Client: The target is a YdhG-like domain-containing protein from an unclassified Sphingomonas.

Target sequence: MSEADWRDAVIERVRQLIRAADPAVVETVKWKKPSNPAGVPVWERGGILCTGETYKDKVKLTFAQGAALPDPAGLFNASLDAGTRRAIDLREGDALDEQAFATLIRAAVAQNLASGAA

Starting antibody Fv: VH: EVQLVESGGGLVQPGGSLRLSCAASGFTLSDYIIHWVRQAPGKGLEWVAYIYTSSRLTSYADSVKGRFTISADTSKNTAYLQMNSLRAEDTAVYYCARFEVYRGGYPPNYFDYWGQGTLVTVSS VL: DIQMTQSPSSLSASVGDRVTITCRASQSIGNNLAWYQQKPGKAPKLLIYSASTLQSGVPSRFSGSRSGTDFTLTISSLQPEDFATYYCQQMTLSFRLTFGQGTKVEIK

Structure prediction before any mutation:
């Protein structure tokens, strides 16, 4: 078996972490196109939580409501000037504070559910 | 009872080949990540490769990439490490170890079970 | 990949001593760190995972802590069975692993 693309491994670990944080989160695939026929994984509960977009040299996790989320561990490192979104750029060989990430996912779920209930 | 049993080690000349086996019992191999970790005599632990069969993922340390191939036969619940073009620096005890992928609440990132190891000696 | 710098490489201590071993990660890894004990001729044994959580069956004299990218394993009162080599370990998001170089704890 040949070595897999590191970005596929990152997406798999992120999938594991999101599932562990909230098993009711649904993964879908959106934005399939000829340049990316596999599309983009999108994680949803009460709306979009985040997306996992693959680039040549990184995986970008974009949180649509990231500006409203507490991030005491400093996980967000991209889109920091955006009005509502925040992102985590992950490069080859990176680790992530996985407990903090799970907490961030739970906060995103709570945000979505509170907005929908209102 | 969870067990991992390595076999296939031995003495081989430089440039030769060996295939190591990691026989798993007490769990389904495809539900976990299996890693090979080696230890040269008197030295520390060095990660070698992993296989995650259910997700079709593998990876190799730079020191073995292109020479070693990890595989699994799920019908035999066994992982394999095919080692080609062996060098003296590949001399080590080779362990296989189980990496728990999913445990309720928080996915772990550590080895919960190790095999006993199998010795590979690469010498003229 | 992430480098784990473990220190010291060896130490001598007496039964009852407090022993500390450190690992430093080359970048933030959160709490993604495990500690292993290895005795001669044996496979490594998990002591601590997630930086500070004791594995079941591990004596309470072992503890782990984190400050930023610095991780510490402490043995509060060294026992005869604790003379061994200790390793830290981290995992990247692509399931690739790095071990520290090891710390041999020897009887004084």
């Amino acid at each position: 078996m040949s070595e897999a693309d590191w970005r596929d491994a990152v997406i798999e670990r992120v999938r594991q972490l999101i599932r562990a944080a909230d098993p009711a989160v649904v993964e879908t695939v959106k934005w399939k196109k000829p340049s990316n026929p596999a599309g983009v994984p999108v994680w949803e509960r009460g709306g979009i939580l985040c997306t996992g977009e693959t680039y040549k040299d990184k995986v970008k996790l974009t949180f649509a409501q990231g500006a409203a989320l507490p991030d005491p561990a400093g996980l967000f490192n991209a889109s920091l000037d955006a009005g509502t979104r925040r992102a985590i750029d992950l490069r080859e060989g990176d680790a992530l504070d996985e407990q903090a990430f799970a907490t961030l996912i739970r906060a995103a779920v709570a945000q979505n559910l509170a907005s929908g209930a209102a | 009872e969870v067990q991992l049993v390595e076999s296939g080690g031995g003495l081989v000349q430089p440039g030769g080949s060996l295939r190591l086996s990691c026989a798993a019992s007490g769990f389904t191999l495809s539900d976990y990540i299996i890693h090979w970790v080696r230890q040269a005599p008197g030295k520390g632990l060095e990660w070698v490769a992993y296989i995650y069969t259910s997700s079709r993922l593998t990876s190799y340390a730079d020191s073995v990439k292109g020479r070693f191939t990890i595989s699994a036969d799920t019908s035999k619940n066994t992982a394999y490490l095919q080692m080609n073009s062996l060098r003296a620096e590949d001399t080590a005890v080779y362990y296989c170890a189980r990496f728990e992928v999913y445990r309720g609440g928080y996915p772990p990132n550590y080895f919960d079970y190790w095999g006993q190891g199998t010795l590979v000696t690469v010498s003229s | 990949d992430i480098q784990m710098t473990q220190s010291p490489s060896s130490l001598s201590a007496s039964v009852g001593d407090r022993v500390t071993i450190t690992c430093r990660a080359s970048q933030s890894i959160g709490n993604n760190l495990a500690w292993y004990q290895q005795k001669p001729g044996k496979a490594p044994k998990l002591l601590i995972y997630s930086a500070s959580t004791l594995q079941s069956g591990v004596p309470s004299r072992f503890s782990g802590s984190r400050s930023g990218t610095d991780f510490t394993l402490t043995i509060s009162s060294l026992q005869p069975e604790d003379f061994a080599t200790y390793y830290c370990q981290q995992m990247t998001l692509s399931f690739r692993l790095t071990f520290g170089q090891g710390t041999k704890v020897e009887i004084k």

Consultant: All structures and shifts in binding discussed here are predictions, not measurements.

Client: Numbering sequentially along the heavy chain (HC) and light chain (LC), what does HC L57Y do?

Consultant: It is predicted to be damaging. In CDR-H2, leucine rests against target D8, A9 and E12. Tyrosine keeps those contacts and reaches target A4, but HC S55 loses its packing against E12. The larger ring may disturb its neighbors.

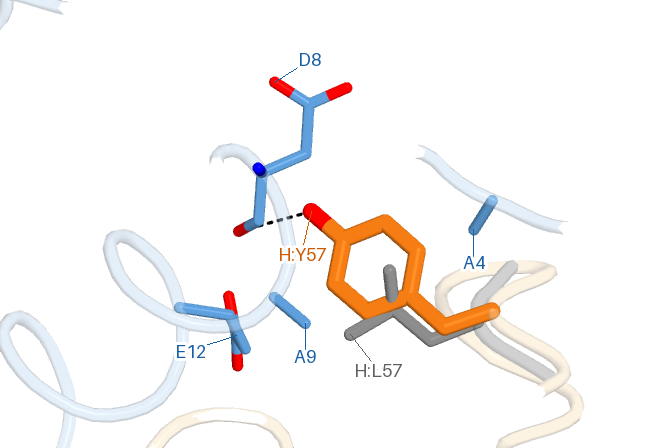
HC L57Y, with the old side chain gray, the new one orange, and target A4, D8, A9 and E12 blue. Throughout, dashed lines are the polar contacts of just the one model drawn; the discussion ignores those that don't recur across predictions.

Client: And next door, HC T58A?

Consultant: This variant is predicted to be severely damaging. Threonine touches target M1, hydrogen-bonds to the S2 backbone and pairs its own backbone with that of A4. With alanine, the complex cannot be modelled reliably, so the structural cause is uncertain.

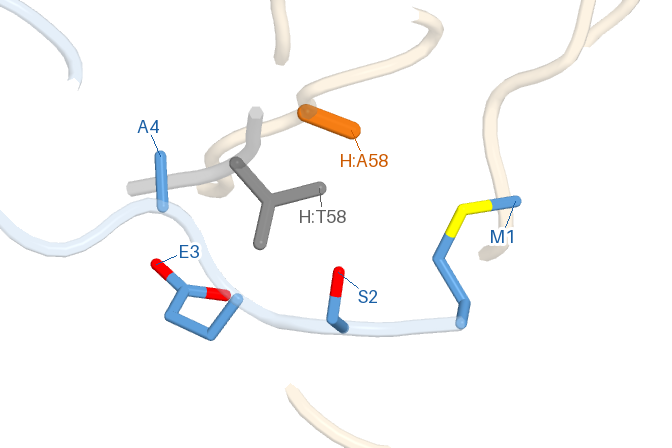
HC T58A beside target M1, S2, E3 and A4.

Client: What about HC Y106G, in CDR-H3?

Consultant: That is also predicted to be severely damaging. Tyrosine lies against target Q99, whereas glycine only grazes target A20. Packing also disappears between HC S55 and target E12, HC P107 and target A20, and LC M91 and target R13, suggesting a wider loosening.

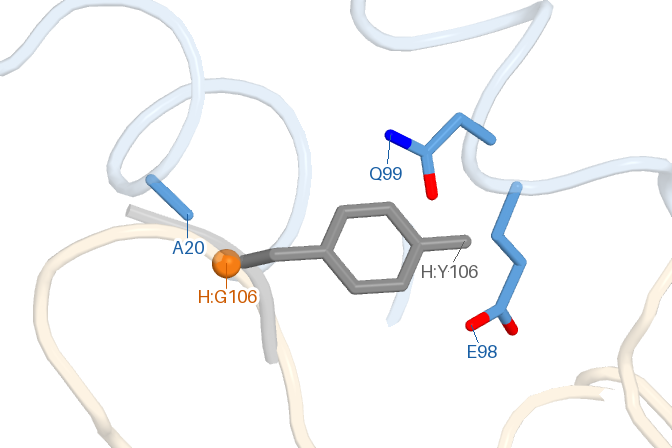
HC Y106G near target A20, E98 and Q99.

Client: How does HC Y52V fare?

Consultant: The change is predicted to be damaging. This CDR-H2 tyrosine presses against target E12 and hydrogen-bonds to Q16, while valine scarcely reaches either. Hydrogen bonds appear from HC G105 to target A20 and HC N109 to target E98, but other contacts vanish. Valine is probably too short.

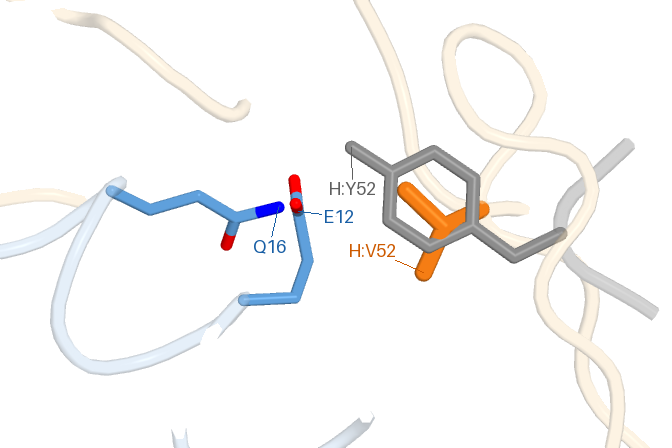
HC Y52V with target E12 and Q16.

Client: What happens with HC S55A?

Consultant: It is predicted to be advantageous, and this variant becomes the working design. Alanine gives up serine's hydrogen bond to target E12 but still sits against that residue, and HC P107 gains contact with target Q16. Perhaps the bond does not repay the cost of stripping water from the hydroxyl.

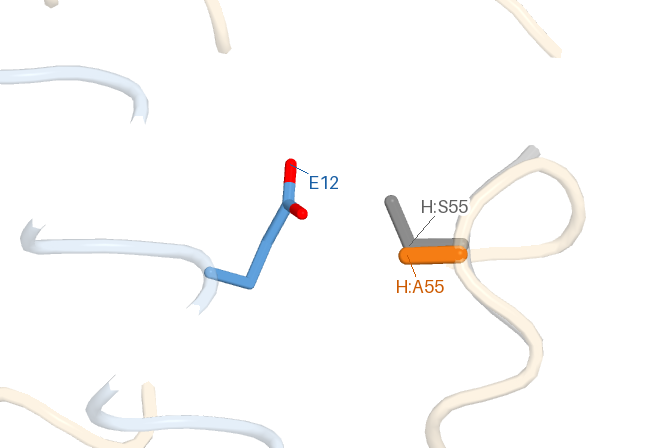
HC S55A next to target E12.

Client: On that design, what about HC T58K?

Consultant: Lysine is predicted to be tolerated, with no clear gain, so threonine stays. Both make the same backbone hydrogen bond with target A4, and the variant adds a salt bridge from LC R96 to target E3. A backbone contact may accommodate different side chains, though that leaves the alanine result unexplained.

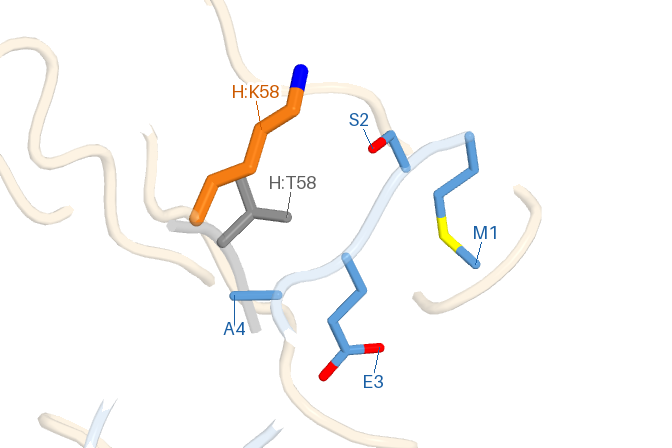
HC T58K alongside target M1, S2, E3 and A4.

Client: In CDR-L1, what does LC G30R do?

Consultant: It is predicted to be tolerated, leaving the working design unchanged. Glycine only brushes target D97, while arginine forms a salt bridge with it and lies along A95 and L96. However, HC K65 loses its salt bridge to target E3 and LC I2 its contact with target A95, so gains and losses may cancel.

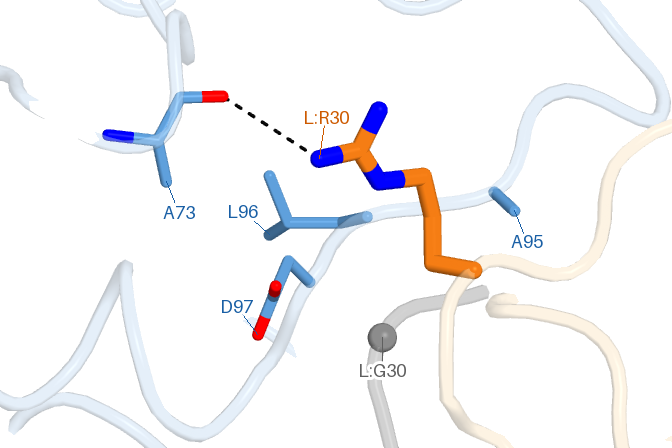
LC G30R near target A95, L96 and D97.

Client: And HC Y52S?

Consultant: Serine is predicted to be damaging. In the working design, tyrosine hydrogen-bonds to both target E12 and Q16, whereas serine holds no lasting contact. Together with valine, this suggests that the position needs the ring's reach, and that a hydroxyl alone is insufficient.

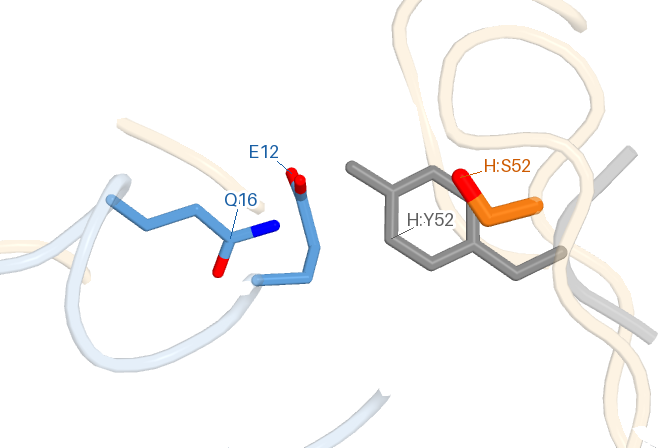
HC Y52S with target E12 and Q16.

Client: How about LC S94L, in CDR-L3?

Consultant: This change is predicted to be tolerated, but is not kept. Serine skims target W6, A9 and V10, while leucine settles against A9, E12 and R13. Meanwhile, HC T58 and HC S59 lose their hydrogen bonds to target A4 and E3, possibly offsetting the added packing.

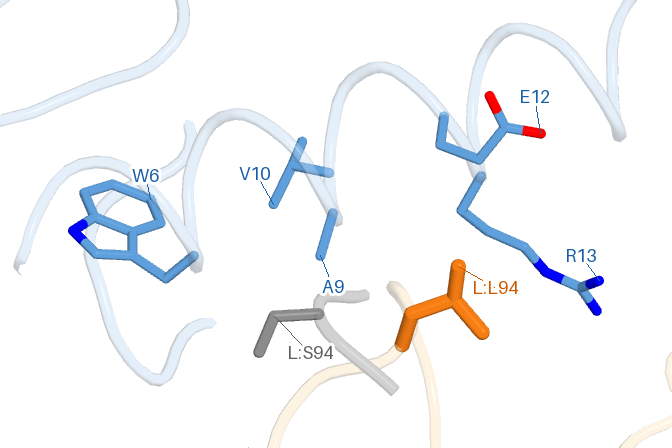
LC S94L among target W6, A9, V10, E12 and R13.

Client: What comes of HC S59K?

Consultant: It is predicted to be damaging. Serine's hydrogen bond to target E3 gives way to packing and a salt bridge with the same residue, so the contacts do not explain the result. Immobilizing and desolvating a flexible lysine might cost more than the charge pair returns.

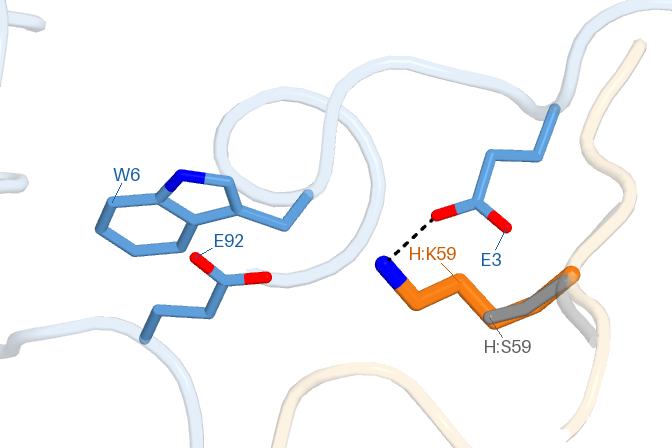
HC S59K near target E3, W6 and E92.

Client: What about LC T92N?

Consultant: Asparagine is predicted to be advantageous and joins HC S55A in the working design. Both side chains touch target G93, and the differences lie nearby. LC Q27 and LC S94 gain hydrogen bonds to the target backbone at A95 and W6, respectively, and LC L93 trades packing against target V10 for D94. The benefit may come from a subtly reseated CDR-L3.

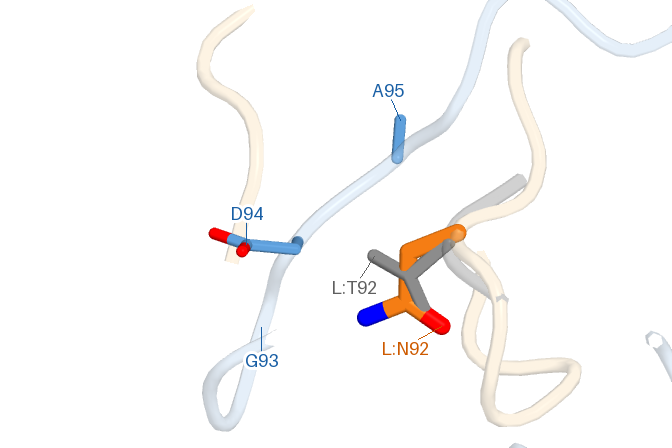
LC T92N beside target G93, D94 and A95.

Client: And HC Y106G on this background?

Consultant: Here it is predicted to be tolerated, though it is not adopted. Tyrosine now only grazes target A20 and Q99, and glycine still brushes A20. Unlike in the starting design, the ring has little contact to lose, which may explain why removing it now makes so little difference.

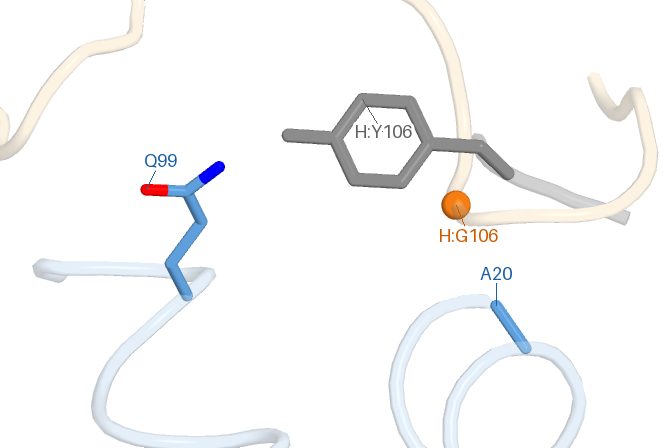
HC Y106G with target A20 and Q99.

Client: What does LC F95L do?

Consultant: The variant is predicted to be severely damaging. Phenylalanine spans target A9, E12, R13 and Q16 along one helix face, and leucine retains only R13. LC S94 also loses its bond to target W6. A broad aromatic surface seems to matter here beyond hydrophobicity alone.

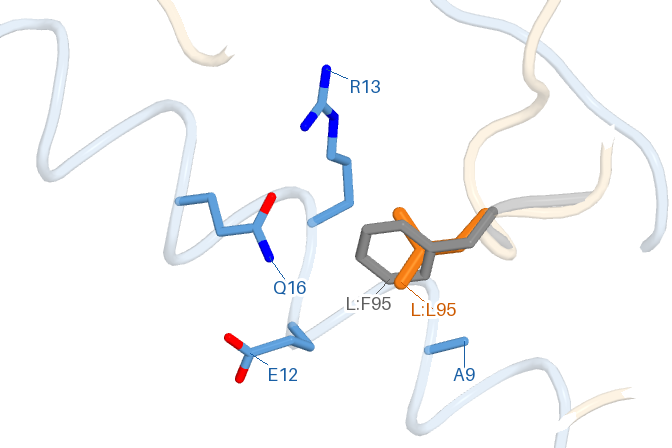
LC F95L facing target A9, E12, R13 and Q16.

Client: And LC G30D?

Consultant: Aspartate is predicted to be severely damaging. Where glycine hardly meets target D97, it brings one negative charge against another. It hydrogen-bonds to the target Q99 backbone, but LC N31 loses its own bond to Q99, and LC I29 and LC N92 lose packing. Since the larger arginine is accommodated, repulsion is a likelier cause than size.

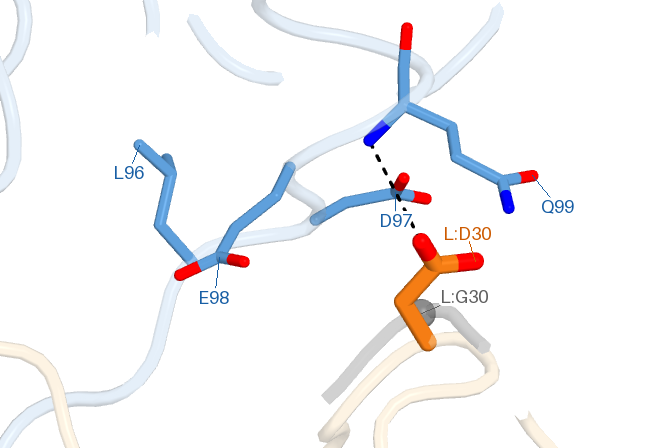
LC G30D near target L96, D97, E98 and Q99.

Client: Which design is best overall?

Consultant: The one carrying HC S55A/LC T92N. It is predicted to bind far better than the start, and its interface is modelled with confidence.

Final sequence: VH: EVQLVESGGGLVQPGGSLRLSCAASGFTLSDYIIHWVRQAPGKGLEWVAYIYTSARLTSYADSVKGRFTISADTSKNTAYLQMNSLRAEDTAVYYCARFEVYRGGYPPNYFDYWGQGTLVTVSS VL: DIQMTQSPSSLSASVGDRVTITCRASQSIGNNLAWYQQKPGKAPKLLIYSASTLQSGVPSRFSGSRSGTDFTLTISSLQPEDFATYYCQQMNLSFRLTFGQGTKVEIK

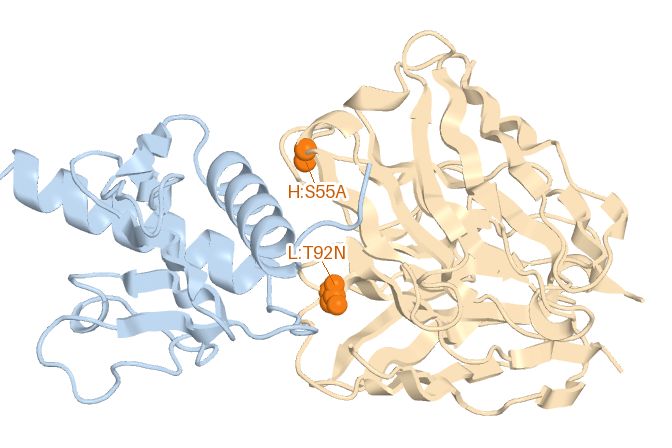
The final complex, with the target pale blue, the binder pale orange and HC S55A/LC T92N as orange spheres.

Client: So what does this target want from a binder?

Consultant: The predictions favor aromatic side chains against the target helix bearing E12 and Q16: phenylalanine at LC 95 for broad packing, and tyrosine at HC 52 for reach and hydrogen bonding. They prefer alanine to serine at HC 55, and asparagine to threonine at LC 92. HC P107 and LC L93 also make extensive modelled contacts, though no variant tests them.

They disfavor short side chains at HC 52, tyrosine at HC 57, lysine at HC 59, leucine at LC 95 and negative charge at LC 30, beside target D97. Alanine at HC 58 is also disfavored, for unclear reasons, while the need for HC Y106 depends on the background. Extra packing or a new salt bridge does not by itself ensure better predicted binding, so weigh each against what the rest of the interface loses.